# Nanobody design against ribosomal protein uL13

The target is bacterial large ribosomal subunit protein uL13: MNRTLHTVDATLLTPGRLASRIAGLLMGKHKPDYLPYTDCGDQVKVINTSAMKLNPKKLAVTEIKYHTLHPGGLKRRLAKTYTTQQLLRHAVNNMLPKNKLRDRMLKRLTIE

The starting nanobody, numbered sequentially like the target, is: QVQLVESGGGLVQPRGSLRLSCAASGFIEEFDFVSWYRQAPGKEREMVSTIITFTDSTNYSDSVKGRFTISRDNAKNTVYLHMNSLKPEDTAVYYCNALDDDLNPWGQGTQVTVSS

Predicted structure:
Amino acid sequence: MNRTLHTVDATLLTPGRLASRIAGLLMGKHKPDYLPYTDCGDQVKVINTSAMKLNPKKLAVTEIKYHTLHPGGLKRRLAKTYTTQQLLRHAVNNMLPKNKLRDRMLKRLTIE
Amino acid sequence: QVQLVESGGGLVQPRGSLRLSCAASGFIEEFDFVSWYRQAPGKEREMVSTIITFTDSTNYSDSVKGRFTISRDNAKNTVYLHMNSLKPEDTAVYYCNALDDDLNPWGQGTQVTVSS
Repeated sequence: MNRTLHTVDATLLTPGRLASRIAGLLMGKHKPDYLPYTDCGDQVKVINTSAMKLNPKKLAVTEIKYHTLHPGGLKRRLAKTYTTQQLLRHAVNNMLPKNKLRDRMLKRLTIE
Repeated sequence: QVQLVESGGGLVQPRGSLRLSCAASGFIEEFDFVSWYRQAPGKEREMVSTIITFTDSTNYSDSVKGRFTISRDNAKNTVYLHMNSLKPEDTAVYYCNALDDDLNPWGQGTQVTVSS
């Protein structure tokens, strides 16, 4: 299985649009041998995240759920408190299939 | 709604060449992936080639590597499949497909027949 590295430019893209493109590459939807539940996707490096198109008003009211290791561990944190890289990684996580391969796909994502 | 229309299919001798065109009614670069698929009689549809619109990277199935080339012309909203060194095994209906997170339009197909 050969994995190719794709460099994706974040300039003037919203986190959602960018995450859609990244998720497609991580799943391998561009590859002729793509099969669901086969880890056939590629590596992705994202550049120019400082130029990503963000909506400050939306970030101020959007909540991101996360789990702690403690009992009662579901927490919520406003999107505005996250770095650009964290926001993008969260968006990609939400667009990947919820299966055993998701963590492996996310490990192939590098955000500069 | 984006419509895709394939053209350029036909009958060709072995080792011949054809160029398929996929014309889009909208902007082709708004999709993430534009692909050529083919379906031979009695077989499942298979992806032949893909172009990634936001990186210009291309992928090919092993059966066509070195013989087929995908390219695009954004000004004409058209994606091409240049097919060289054609074999009888390449006989199929060829389909253009575009994909983003929302839409997945398909063309109607164009027949390619390579005489045996």

All structures and binding effects here are model predictions, not experimental findings.

## CDR2 and the target's Val8, Leu25 and His30

What does T55N do in the binder's CDR2?

Result: It is strongly disfavored by the calculation. Thr55 only grazes the target's Thr7 and Val8, yet with asparagine the nanobody cannot be placed reliably. Such light contact does not explain the loss.

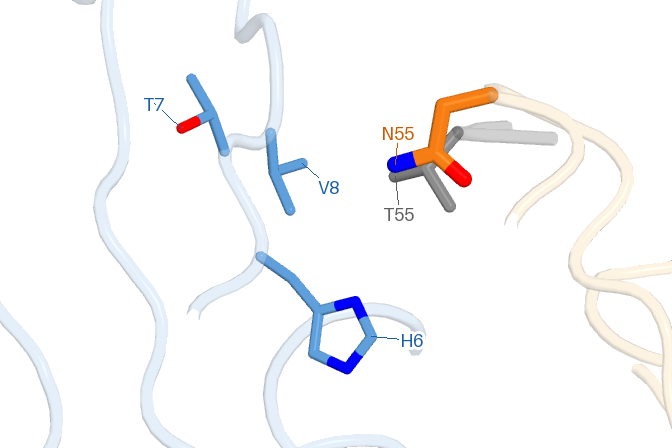
T55N overlaid on the earlier pose near the target's Thr7 and Val8, with the old side chain gray, the new one orange and target residues blue. These views use one predicted model apiece and draw its polar contacts as dashes; the text counts only contacts that most of the models share.

How do T50L, I52T and N59S fare together in CDR2?

Result: They are predicted to be very damaging. Thr50 rests on the target's His30, Ile52 meets Leu25 and His30, and Asn59 brushes His30 and Pro32. The variant has no dependable pose, perhaps because the surface around that histidine is reshaped.

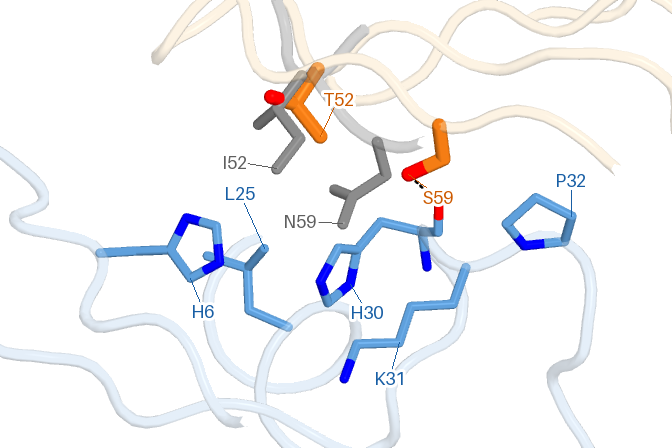
I52T and N59S near the target's Leu25, His30 and Pro32.

## The aromatic contacts and the target's Arg21

What if CDR1 takes the larger side chains of D32E and F33W?

Result: Affinity is expected to fall sharply. Asp32 forms a salt bridge with the target's Arg21, while Phe33 lies against Gly24, Leu25, Lys29 and His30. The replacements keep the charge and aromatic character but leave the pose uncertain, so size may matter.

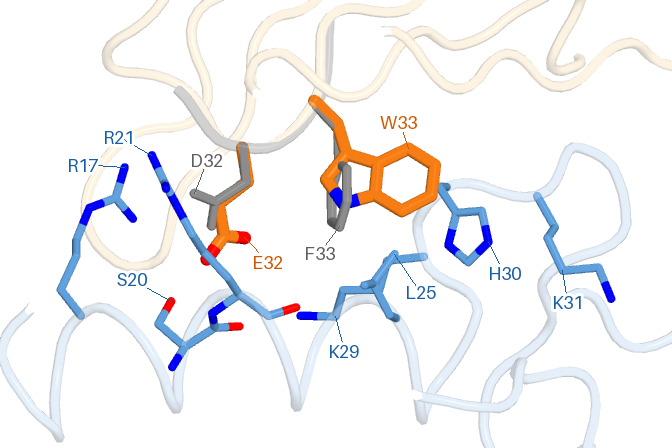
D32E and F33W overlaid on the earlier pose near the target's Arg21, Leu25 and His30.

What comes of F54L with N59D in CDR2?

Result: The calculation heavily disfavors the pair. Phe54 covers the target's Val8, Arg21 and Leu25, and Asn59 sits at the edge of His30 and Pro32. No reliable complex emerges, and either the lost ring or the added charge could be responsible.

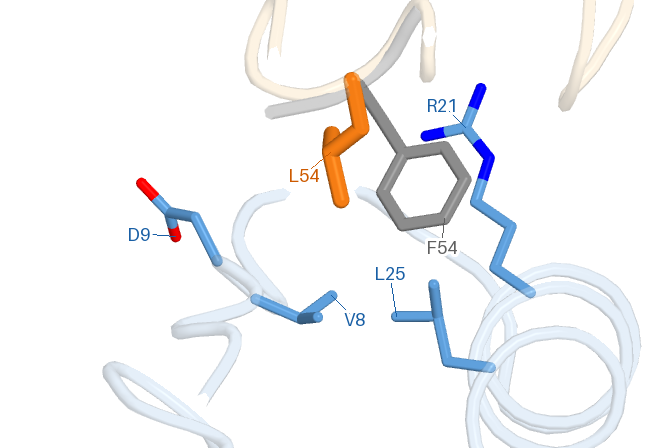
F54L overlaid on the earlier pose near the target's Val8, Arg21 and Leu25.

And E30Y in CDR1 with F54D?

Result: This variant is predicted to be highly deleterious. Glu30 has only glancing contact with the target's Arg17. Aspartate could in principle pair with Arg21, but is a poor substitute for Phe54 against the nonpolar Val8 and Leu25. The binding mode becomes uncertain.

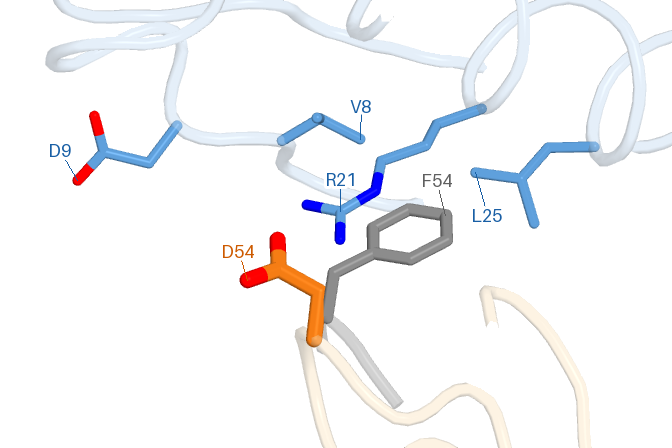
F54D overlaid on the earlier pose near the target's Val8, Arg21 and Leu25.

What happens when F31E and D32Y shift a negative charge along CDR1?

Result: The combination is expected to reduce affinity greatly. Phe31 has no persistent target contact, whereas replacing Asp32 removes the salt bridge to the target's Arg21. With no trustworthy pose, the two effects cannot be separated.

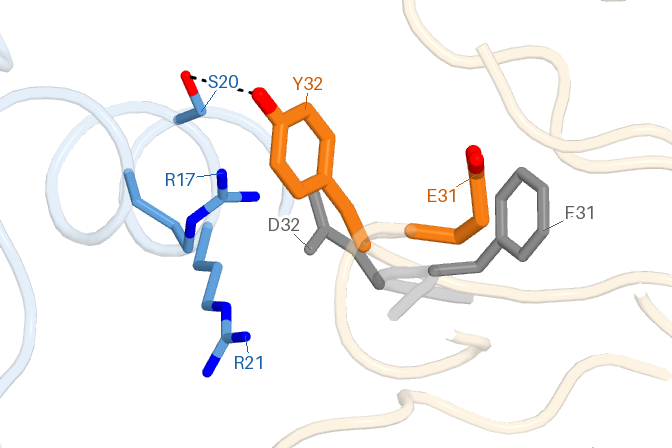
F31E and D32Y near the target's Arg17, Ser20 and Arg21.

How does F33L fare alone?

Result: It is predicted to be severely damaging. Leucine is still hydrophobic, but the model no longer settles on a complex. The broad, flat ring of Phe33 probably fits the target's Gly24, Leu25, Lys29 and His30 in a way a branched chain cannot.

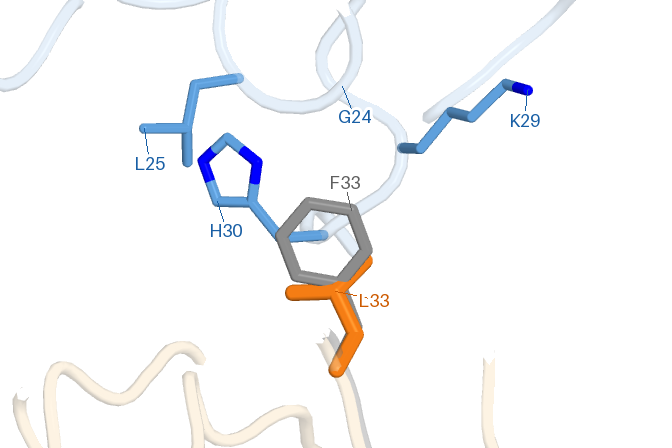
F33L overlaid on the earlier pose near the target's Gly24, Leu25, Lys29 and His30.

## CDR3 and its neighboring loops

What does D101Y do in CDR3?

Result: It is strongly favored by the calculation and becomes the incumbent. Asp101 lies against the target's Ser20, whereas Tyr101 meets Met95. An aromatic ring suits methionine's nonpolar, sulfur-containing side chain, and shedding the charge may also help.

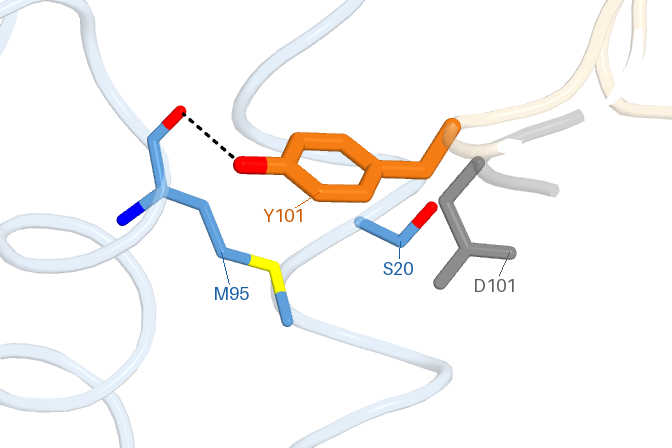
D101Y near the target's Ser20 and Met95.

With Tyr101 in place, what follows from E29F, I52H and L99D, one in each CDR?

Result: Together they are predicted to be very deleterious. In the incumbent, Glu29 grazes the target's Arg21, Ile52 touches His30 and Leu99 leans on Lys29. The variant lacks a reliable pose, and no single edit can be blamed.

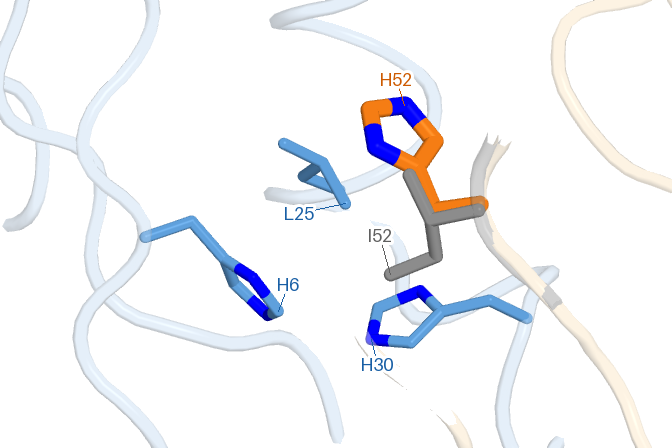
I52H overlaid on the earlier pose near the target's His6, Leu25 and His30.

What about D32L and F33Y, with S57T in CDR2?

Result: A large drop in affinity is expected. Leucine cannot reproduce Asp32's hydrogen bond to the target's Ser20 or salt bridge to Arg21, and tyrosine adds a hydroxyl to the well-enclosed ring of Phe33. Ser57 merely brushes the target's His6. The new pose is unresolved.

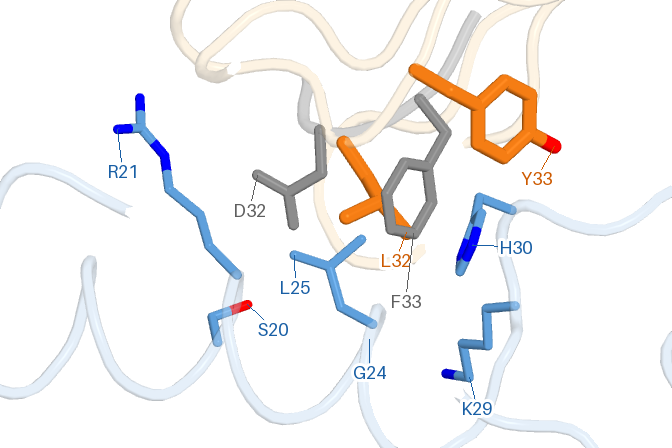
D32L and F33Y near the target's Ser20, Arg21, Leu25 and His30.

How do S57R and Y101H compare with the incumbent?

Result: The pair is predicted to be advantageous and is carried forward. Arg57 reaches a hydrogen bond with the backbone of the target's Leu5, which Ser57 did not make. His101 keeps a ring against Met95, also touches Ser20, and bonds to that serine through its own backbone.

Elsewhere, the binder's Glu30 gains a backbone hydrogen bond, and Asp32 a salt bridge, to the target's Arg17, while Thr50 loses its bond to the His30 backbone. Either edit could account for the gain.

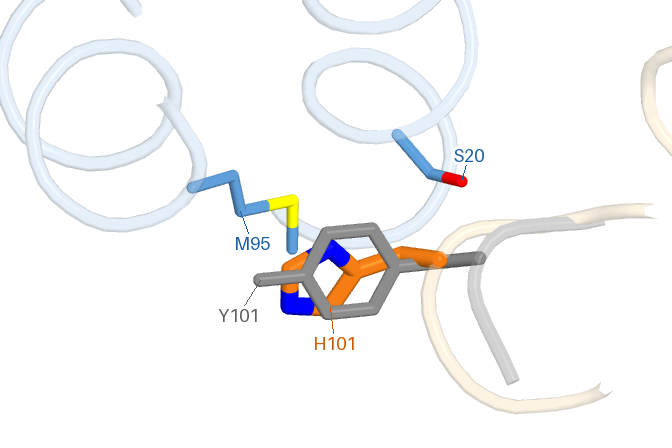
Y101H near the target's Ser20 and Met95.

## CDR1 and CDR2 around the target's Leu25 and His30

What is the effect of F31P, F33Y and F54P?

Result: The calculation disfavors them by a wide margin. Phe31 only skims the target's Arg17, but Phe33 and Phe54 both contact Leu25. Altering both rings while adding prolines may disturb packing and loop shape, and no credible pose remains.

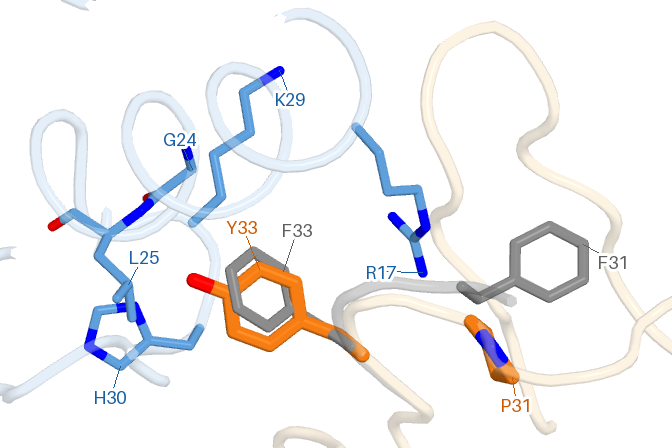
F31P and F33Y overlaid on the earlier pose near the target's Arg17, Leu25 and His30.

What does removing one carbon with I52V do?

Result: It is predicted to be very damaging. Val52 still meets the target's His30 and also touches Leu25, and Asp32 regains its salt bridge to Arg21. However, Asn59 loses a hydrogen bond to the His30 backbone, and His101 its backbone bond to Ser20. The shorter side chain may shift how the whole nanobody sits.

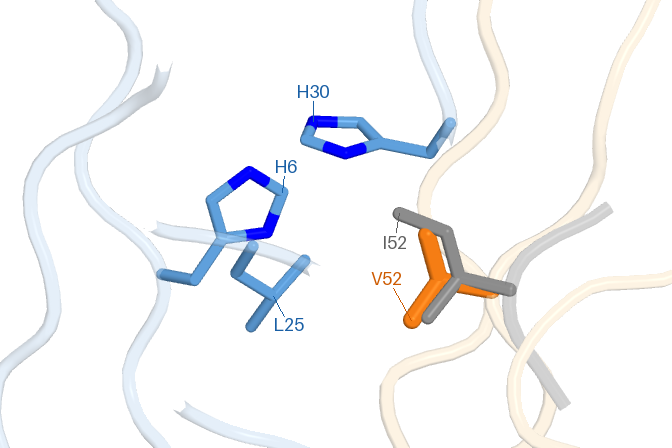
I52V near the target's Leu25 and His30.

How do D32G, F33I and T50V fare?

Result: They are expected to reduce affinity markedly. Glycine gives up Asp32's side-chain contacts with the target's Arg17, Ser20 and Arg21, isoleucine replaces the Phe33 ring, and valine removes Thr50's hydroxyl beside His30. The model finds no convincing placement.

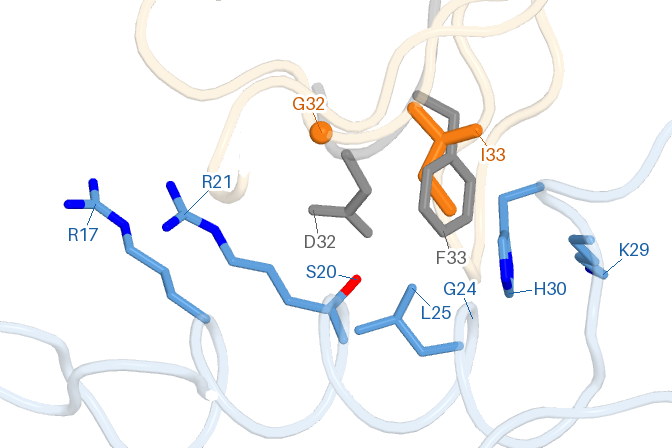
D32G and F33I near the target's Arg17, Ser20, Leu25 and His30.

## CDR3 and the target's Ser20, Lys29 and Met95

What if I52V is combined with H101D and L103D?

Result: The set is predicted to be strongly deleterious. Val52 again touches the target's Leu25 and His30. Asp101 stays against Ser20 but loses the backbone bond and Met95 contact, while position 103 makes no lasting contact either way. Other polar contacts reshuffle, and Arg57 releases the target's Leu5. Since I52V alone fares poorly, the aspartates' share is unclear.

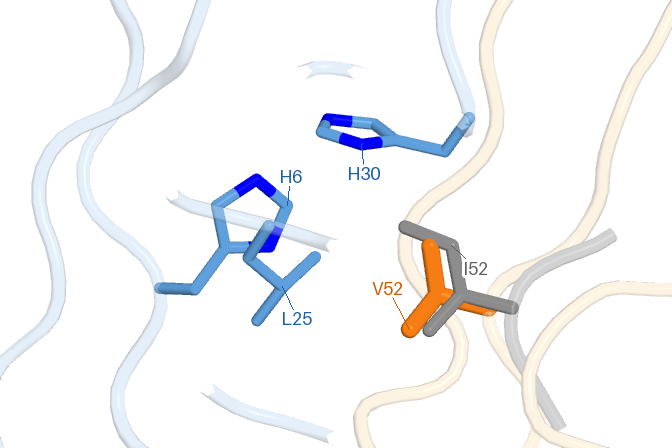
I52V near the target's His6, Leu25 and His30.

What do F33Y, R57Y and D100S do together?

Result: The calculation strongly disfavors them. Tyr33 keeps the target's His30 but loses Gly24, Leu25 and Lys29. Tyr57 trades the Leu5 backbone bond for contact with Thr4 and His6, and Ser100 loses Asp100's light touch on Ser20. The binder's Asp32 and His101 also lose their bonds to Ser20, and Leu99 leaves Lys29, suggesting a looser fit despite a regained Asp32 bridge to Arg21.

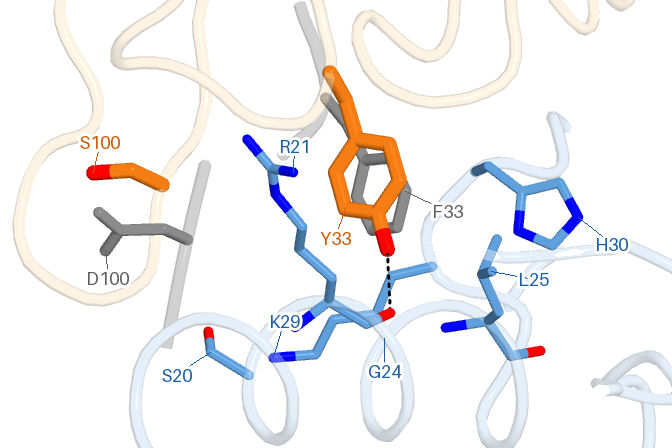
F33Y and D100S near the target's Ser20, Leu25, Lys29 and His30.

How does redistributing charge through D32N, L99D and D100N turn out?

Result: It is predicted to be beneficial, and all three edits are kept. Asn32 gives up the salt bridge to the target's Arg17 but bonds to both the side chain and backbone of Ser20, still resting on Arg21. Asp99 turns leucine's nonpolar contact with Lys29 into a salt bridge. Asn100 still grazes Ser20, while His101 loses its backbone bond there.

The new polar contacts plausibly outweigh the losses, though no edit is isolated. L99D also appears in an earlier, disfavored variant, so its companions matter.

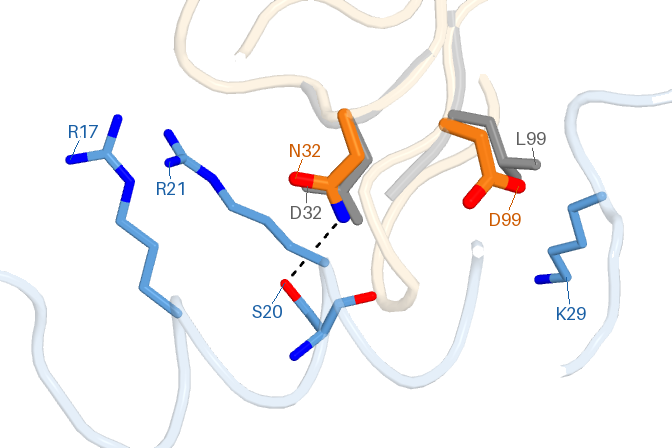
D32N and L99D near the target's Arg17, Ser20, Arg21 and Lys29.

## What uL13 wants from a binder

The best design carries D32N, S57R, L99D, D100N and D101H. It has a confidently modelled interface and is strongly favored over the start: QVQLVESGGGLVQPRGSLRLSCAASGFIEEFNFVSWYRQAPGKEREMVSTIITFTDRTNYSDSVKGRFTISRDNAKNTVYLHMNSLKPEDTAVYYCNADNHDLNPWGQGTQVTVSS

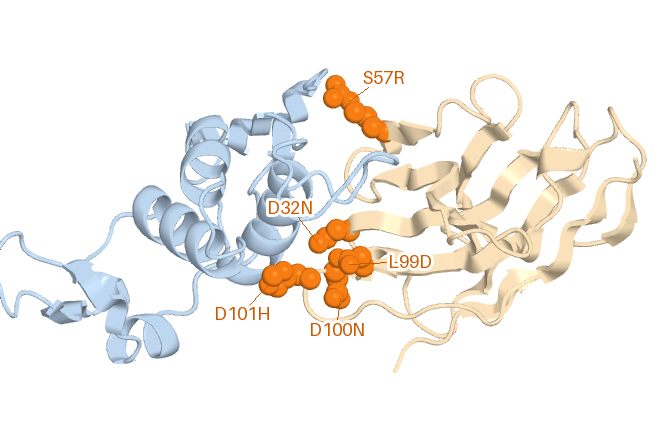
The final complex, with the target pale blue, the binder pale orange and side chains that differ from the start as orange spheres.

The predictions favor a preserved nonpolar center: the binder's Phe33 against the target's Gly24, Leu25, Lys29 and His30, Ile52 against His30, and Phe54 against Arg21 and Leu25. The binder's Thr50 and Asn59 also engage His30, and framework residues Met47 and Ser61 rest on the target's Pro32.

Around that center, they favor a ring at binder position 101 for the target's Met95, and a compact hydrogen-bonding side chain at 32 for Ser20. Arginine at 57 for the Leu5 backbone and aspartate at 99 for Lys29 are also supported, though only in combination with other edits.

They argue against F33L, I52V and T55N, each very damaging alone in the calculation. Every other replacement of Phe33 or Phe54 also occurs in a disfavored variant, so the predictions favor keeping those rings and tuning the contacts around them.